The target is a DUF3168 domain-containing protein from Gammaproteobacteria.

Target sequence: MAHPYESLFALPSMVRNLMHGYILRDTPDADSLDYERMARVPDDWVPAGPRYADLVWCIPFRVETEDAPPGPTHLIVVLKFVDEVVEDIGERLSRHAASLQREVVRRRAFGAPDTPPVVAPIVVYNGPEPWDAPGGVRV

Starting nanobody, numbered sequentially along the chain: QVQLVESGGGLVQAEGSLRLSCLVSGDVPFVNEIGWYRQAPGKQREFVARITSTGSTNYADSVRGRFTISKDNSKKTLYLQMGSLQPEDTAVYYCRLVSVARYWGQGTQVTVSS

Modelled complex:
């Protein structure tokens, strides 16, 4: 049975709330992400093996001014939902995100090869025990 | 608040050297890369050099071999050592940090006289 948060974060508005309420809370002027153009990343893009991420979104950055230099044009948010403390889960999710980034570049899907997308592996934890790992969000 | 503050710019003779610094204040999650860009009068802002969170570096062809990017994580400072400077390197140099958001510094002027 899929984690209940998979249905919740399948809603773009909930992803926006996660980003602005937790990830970007110390950057109140962050209007860099175009949530209206976000898209799911297909589940079968990562090579054969156990699926590790629960939900993957690609969010375009808003276009900067006409004199902005070339750079990453998309953010890939890689979500894993957990109810208990898992010691190395951040590292495992980060490795999965790196593999996905390489596959996105290979397919030329969300950026050019010399400007690969930014990846953000985010562990969303709602268990009873304390957790303060970097990049994790307790809900 | 996250802020990027550049320093170290100035006026220098051709073939001279300068070292730029960029202090990152505040905590930024998911730092993907930090780097230097520059904008000459009447031109578009262009890439100079970057360093990723794992230490990989990239340079624009126009500066490769003359400029060296480095960082000091304990001081939260990015550096650009610029050598063999030419008048064509005259520009405002900007620090840029890319994470889940994109951050720019205010810029520091570098002027290379012939």
């Amino acid at each position: 049975m899929a984690h209940p948060y998979e249905s919740l974060f399948a809603l773009p508005s909930m992803v926006r709330n996660l980003m602005h309420g937790y990830i970007l809370r110390d950057t109140p002027d962050a209007d860099s992400l175009d949530y209206e153009r976000m898209a799911r990343v297909p589940d079968d893009w990562v090579p054969a093996g156990p699926r590790y991420a629960d939900l993957v979104w690609c969010i375009p950055f808003r276009v900067e001014t006409e004199d902005a230099p070339p750079g990453p044009t998309h953010l890939i948010v890689v979500l894993k939902f957990v109810d208990e403390v898992v010691e190395d889960i951040g590292e495992r999710l980060s490795r999965h995100a790196a593999s996905l980034q390489r596959e996105v570049v290979r397919r030329r899907a969300f950026g050019a090869p010399d400007t690969p997308p930014v990846v953000a592996p985010i562990v969303v934890y709602n268990g009873p025990e304390p957790w303060d790992a970097p990049g994790g969000v307790r809900v | 608040q996250v802020q990027l503050v550049e320093s170290g710019g100035g006026l220098v003779q051709a073939e001279g050297s300068l070292r730029l610094s960029c202090l990152v204040s505040g905590d930024v999650p998911f730092v993907n890369e930090i780097g230097w860009y520059r904008q000459a009068p009447g031109k578009q802002r262009e890439f100079v050099a970057r360093i990723t969170s794992t230490g990989s570096t990239n340079y624009a062809d126009s500066v490769r071999g003359r400029f060296t990017i480095s960082k000091d994580n304990s001081k939260k400072t990015l550096y650009l050592q610029m050598g063999s400077l030419q008048p064509e390197d005259t520009a405002v140099y900007y620090c840029r940090l890319v994470s889940v958001a994109r951050y720019w510094g205010q810029g520091t002027q570098v002027t290379v006289s012939s």

All structures and binding changes described here are computational predictions, not experimental observations.

## Candidate 1: A101->Q, Y103->H

In the binder's CDR3, A101 grazes target L24, A30, S32 and F61, while Y103 rests against target T27 and hydrogen-bonds to it. The candidate is predicted to bind worse, so the starting design remains the template. The pose shifts, Q101 only brushes target I23, and H103 has no stable partner. Histidine may be too short to replace tyrosine here, although either edit could be responsible.

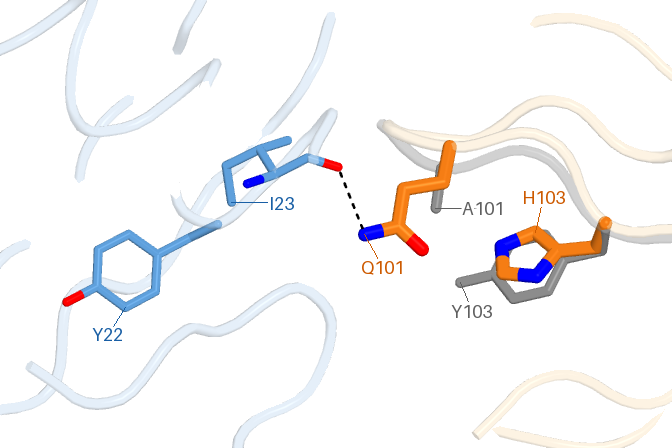
A101->Q and Y103->H near target Y22 and I23, with old side chains gray, new ones orange and target residues blue. Only one of the repeated predictions is pictured each time, with dashes for its possible hydrogen bonds; some don't hold up in repeat predictions, and the text doesn't count them.

## Candidate 2: R96->L, R102->Y

Both CDR3 arginines form salt bridges with target E64, and R102 also contacts target F61 and hydrogen-bonds to the target's R62 backbone. Replacing them is predicted to be strongly deleterious. No reliable pose emerges, plausibly because neither new residue offers E64 a positive charge.

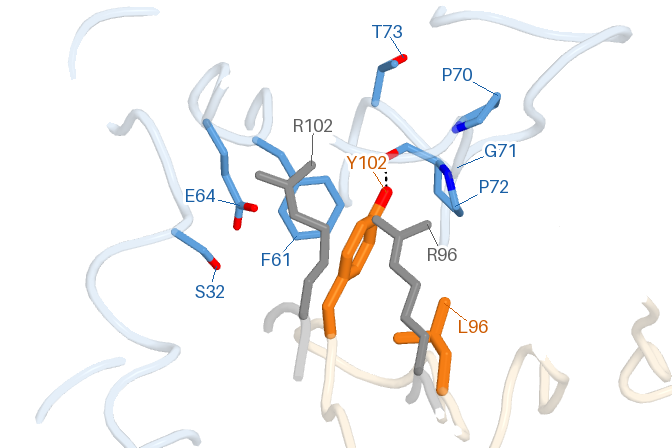
R96->L and R102->Y near target F61, E64 and P72.

## Candidate 3: P29->Y, R50->Y, R102->H

P29 in CDR1 skims target I23, R50 in CDR2 has no lasting contact, and R102 engages target F61, R62 and E64. This candidate is a far poorer predicted binder. Its placement is uncertain. Histidine, shorter than arginine and mostly uncharged, probably cannot sustain the salt bridge, but the tyrosines may also contribute.

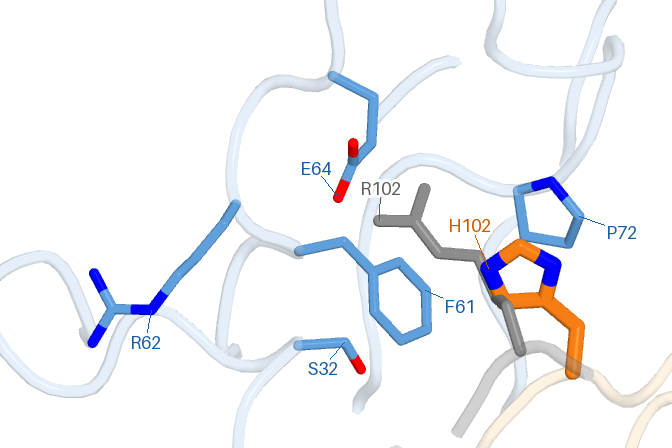
R102->H beside target F61, R62 and E64.

## Candidate 4: N32->K, R102->P

N32 in CDR1 lies against target V118, while R102 pairs with target E64. The candidate is predicted to bind much worse and has no dependable pose. Proline removes the charge and constrains the CDR3 backbone, and lysine may be poorly suited to the nonpolar surface at V118.

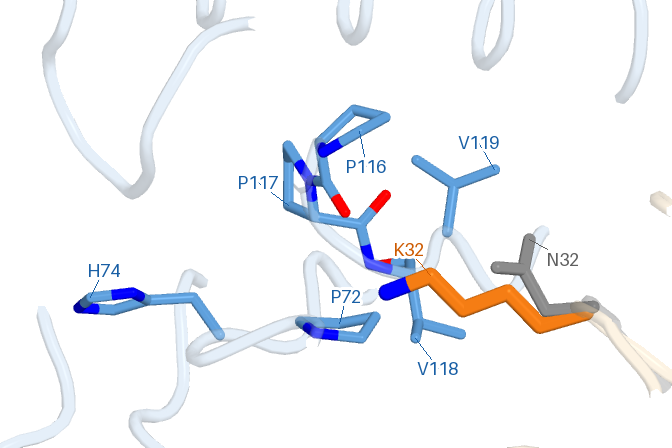
N32->K, overlaid on the template's pose, near target P72, H74 and V118.

## Candidate 5: S99->G

S99 in CDR3 makes only marginal contact with target F61 and V118. The edit is predicted to be beneficial and enters the template. G99 itself still touches little, but binder F30 trades target I23, I122 and G135 for the strand residues V118 and V119. Glycine's small size and flexibility may let the neighboring loops settle differently.

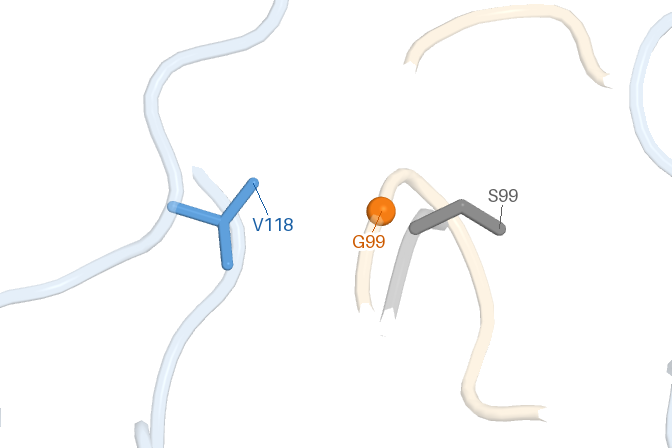
S99->G beside target V118.

## Candidate 6: N32->V

Binder N32, which contacts target V118, is now edited alone. The result is a much poorer predicted binder. V32 still meets V118 and binder V98 gains target P72, but binder P29 loses target I23 and binder F30 loses target V118 and V119. Valine's branched, nonpolar side chain may disturb a CDR1 shape that asparagine supports.

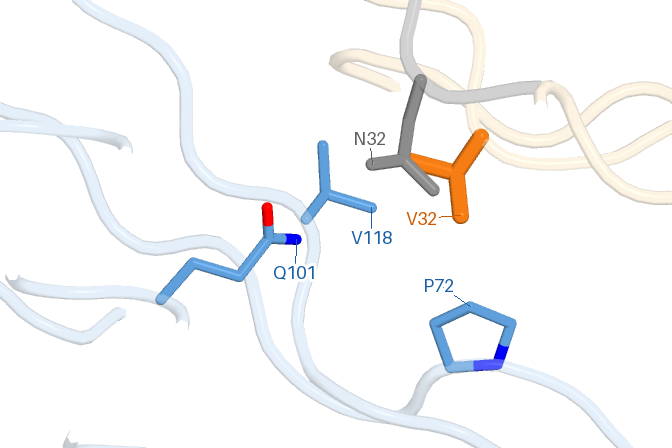
N32->V near target P72, Q101 and V118.

## Candidate 7: D27->E, P29->L

In CDR1, D27 has no consistent partner and P29 rests on target I23. The candidate is predicted to bind better, and both edits are carried forward. L29 keeps I23 and extends to target I122, G135, G136 and V137, while E27 remains unengaged. Leucine's longer hydrophobic reach is a plausible explanation, though the edits are not tested separately.

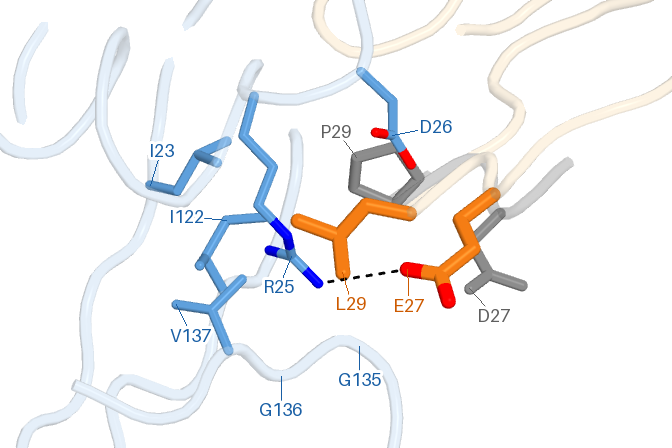
D27->E and P29->L near target I23, R25, I122 and G135 to V137.

## Candidate 8: L29->I, G99->S, A101->V

Binder L29 covers target I23, I122 and G135 to V137, while G99 and A101 in CDR3 lightly touch the surface around target F61. Together the edits are predicted to be highly deleterious, and no trustworthy pose results. Restoring serine undoes an earlier predicted gain, and the two side chains that branch near the backbone may further restrict the loops.

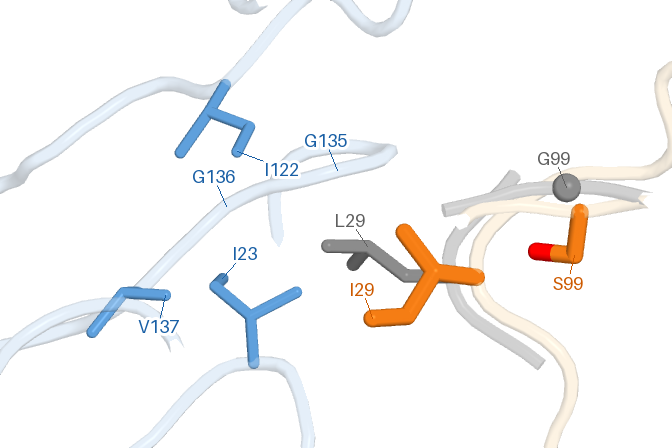
L29->I and G99->S, with target I23, I122 and G135 to V137.

## Candidate 9: E27->T, R96->V, Y103->A

Binder E27 has no steady contact, R96 pairs with target E64, and Y103 hydrogen-bonds to target T27. This combination is predicted to bind far worse. In a shifted pose, binder T27 hydrogen-bonds to target D29, V96 meets target P69, and A103 has no partner. Binder L29 also loses much of its patch. The new contacts apparently do not offset these losses and the missing salt bridge.

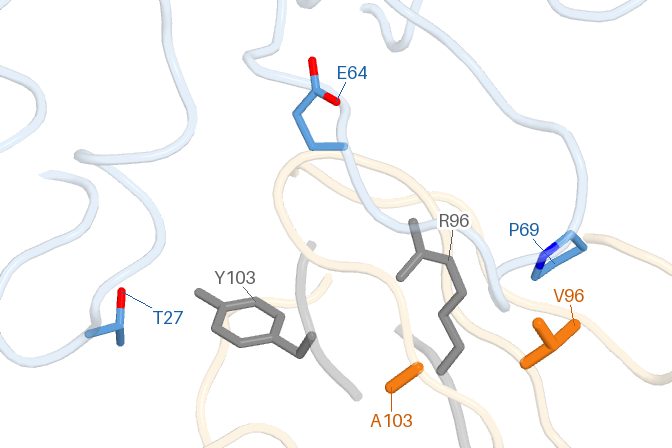
R96->V and Y103->A near target T27, E64 and P69.

## Candidate 10: L29->W, G99->Y

Binder L29 occupies the patch around target I23 and I122, and G99 grazes target F61, L75 and V118. The aromatic replacements give a far poorer predicted binder. It cannot be placed reliably, so crowding and the loss of glycine's flexibility are only possible explanations.

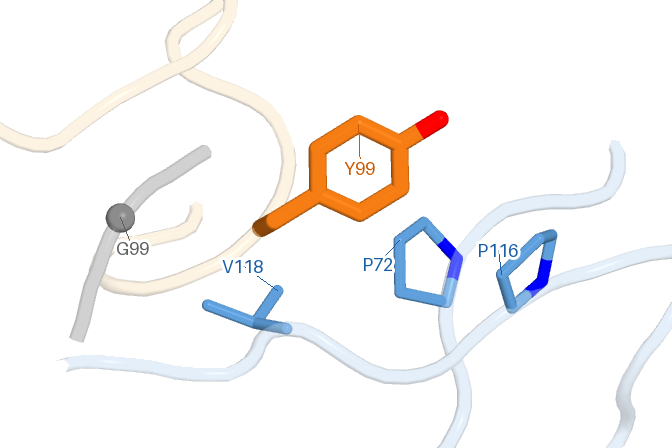
G99->Y, overlaid on the template's pose, near target P72, P116 and V118.

## Candidate 11: V98->F

V98 in CDR3 just reaches target P72 and V118. The edit is predicted to be deleterious. Yet F98 lies against target G71 and P72, and the backbone of binder R102 gains a hydrogen bond to target D29. The contacts do not explain this outcome.

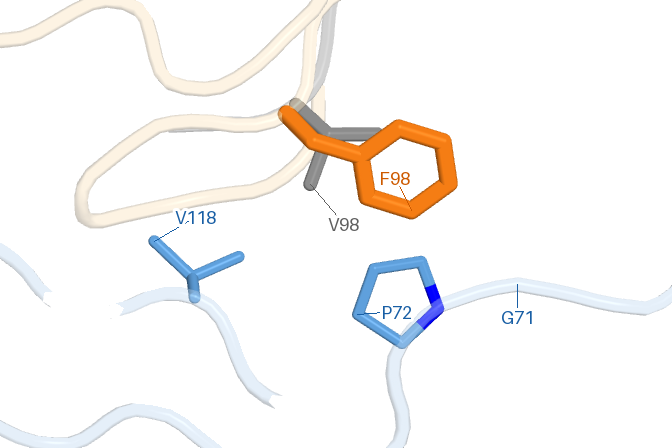
V98->F near target G71, P72 and V118.

## Candidate 12: F30->Y, N32->V, Y103->W

F30 in CDR1 lies along target V118 to P121, binder N32 touches V118, and binder Y103 bonds to target T27. The candidate is predicted to bind much worse. Y30 hydrogen-bonds to the target's P121 backbone but leaves V118 and V119, V32 retains V118, and W103 moves to target L24 and D29. Because N32->V alone is strongly unfavorable in an earlier template, the aromatic edits cannot be judged here.

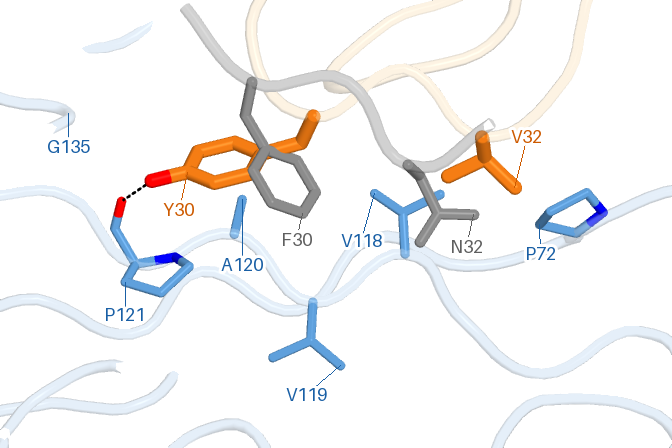
F30->Y and N32->V beside target V118 to P121.

## Candidate 13: L29->I, A101->V, R102->H

Binder L29 contacts the target's I23 and I122 patch, A101 skims target L24 and F61, and R102 holds target F61, R62 and E64. These edits are predicted to be severely deleterious. As in every candidate that replaces R102, the pose is unresolved, suggesting that this arginine is an anchor, although it is never edited alone.

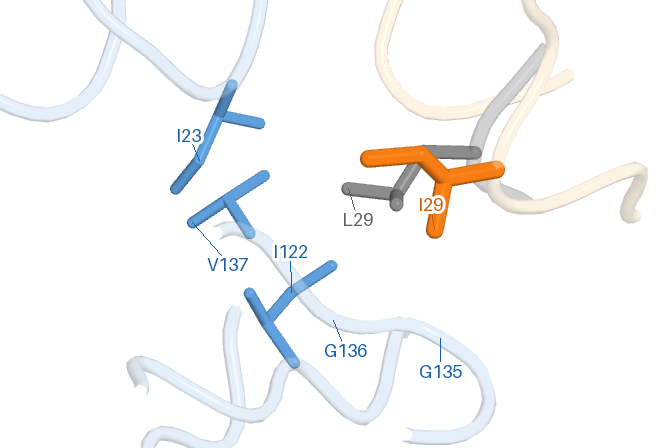
L29->I, overlaid on the template's pose, near target I23, I122 and V137.

## Candidate 14: S53->H, T54->D, V100->F

S53 and T54 in CDR2 make no stable contact, while V100 in CDR3 touches target L24. The candidate is a better predicted binder and becomes the template. H53 and D54 remain unengaged, but F100 nestles among target M19, I23, L75, V77, A120 and I122, as binder L29 gives up target I122, G136 and V137. The ring probably fills this hydrophobic pocket between helix and strands better than valine, though a CDR2 contribution cannot be excluded.

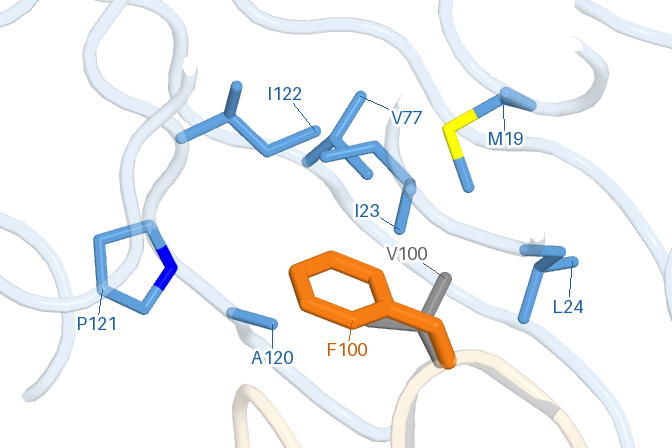
V100->F among target M19, I23, V77, A120 and I122.

## Candidate 15: F30->W, F100->W, Y103->H

Binder F30 lines target V118 to P121, F100 fills the pocket, and Y103 now rests on target D29. The candidate is predicted to bind far worse, leaving the template unchanged. No credible pose is found. Tryptophan may be too bulky at either site, and Y103->H may add to the loss.

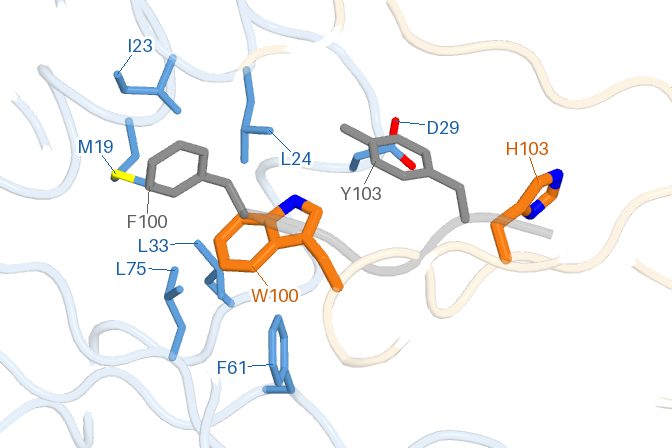
F100->W and Y103->H, overlaid on the template's pose, near target M19, I23, D29 and L75.

## Final design and target preferences

Candidate 14 is the best design overall. It carries D27->E, P29->L, S53->H, T54->D, S99->G and V100->F, and is predicted to bind far better than the starting nanobody.

Final sequence: QVQLVESGGGLVQAEGSLRLSCLVSGEVLFVNEIGWYRQAPGKQREFVARITHDGSTNYADSVRGRFTISKDNSKKTLYLQMGSLQPEDTAVYYCRLVGFARYWGQGTQVTVSS

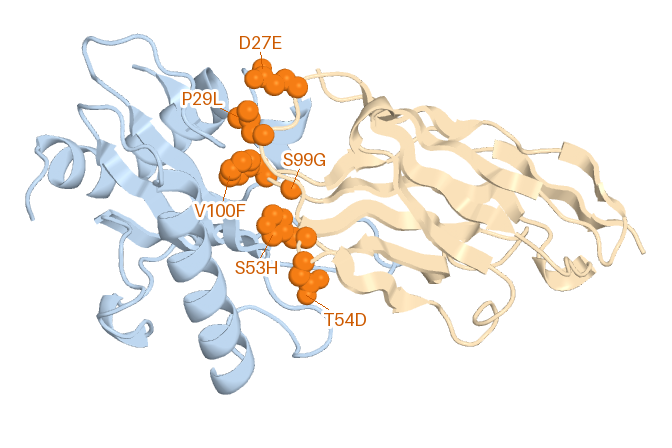
The final complex, with the target pale blue, the binder pale orange and side chains that differ from the start as orange spheres.

The predictions favor a binder that covers the target's hydrophobic surface with closely fitting side chains: phenylalanine at 100 in the pocket around target M19, I23 and L75, phenylalanine at 30 along target V118 to P121, and leucine at 29 against target I23. Glycine at 99 and asparagine at 32 are preferred, possibly for the loop shapes they allow.

They also favor keeping the polar network at target E64, where binder R96 supplies a salt bridge, framework W104 donates a hydrogen bond, and R102 spans target F61, R62 and E64. At the edges, binder E27 forms a salt bridge with target R25 in the final model, Y103 contacts target D29, and framework Y37 contacts target P69.

The clearest edits to avoid are N32->V and V98->F, each predicted to be deleterious alone. Combined edits argue, less directly, against replacing R96, R102 or Y103, enlarging residues 99 or 101, or placing tryptophan at 29, 30 or 100.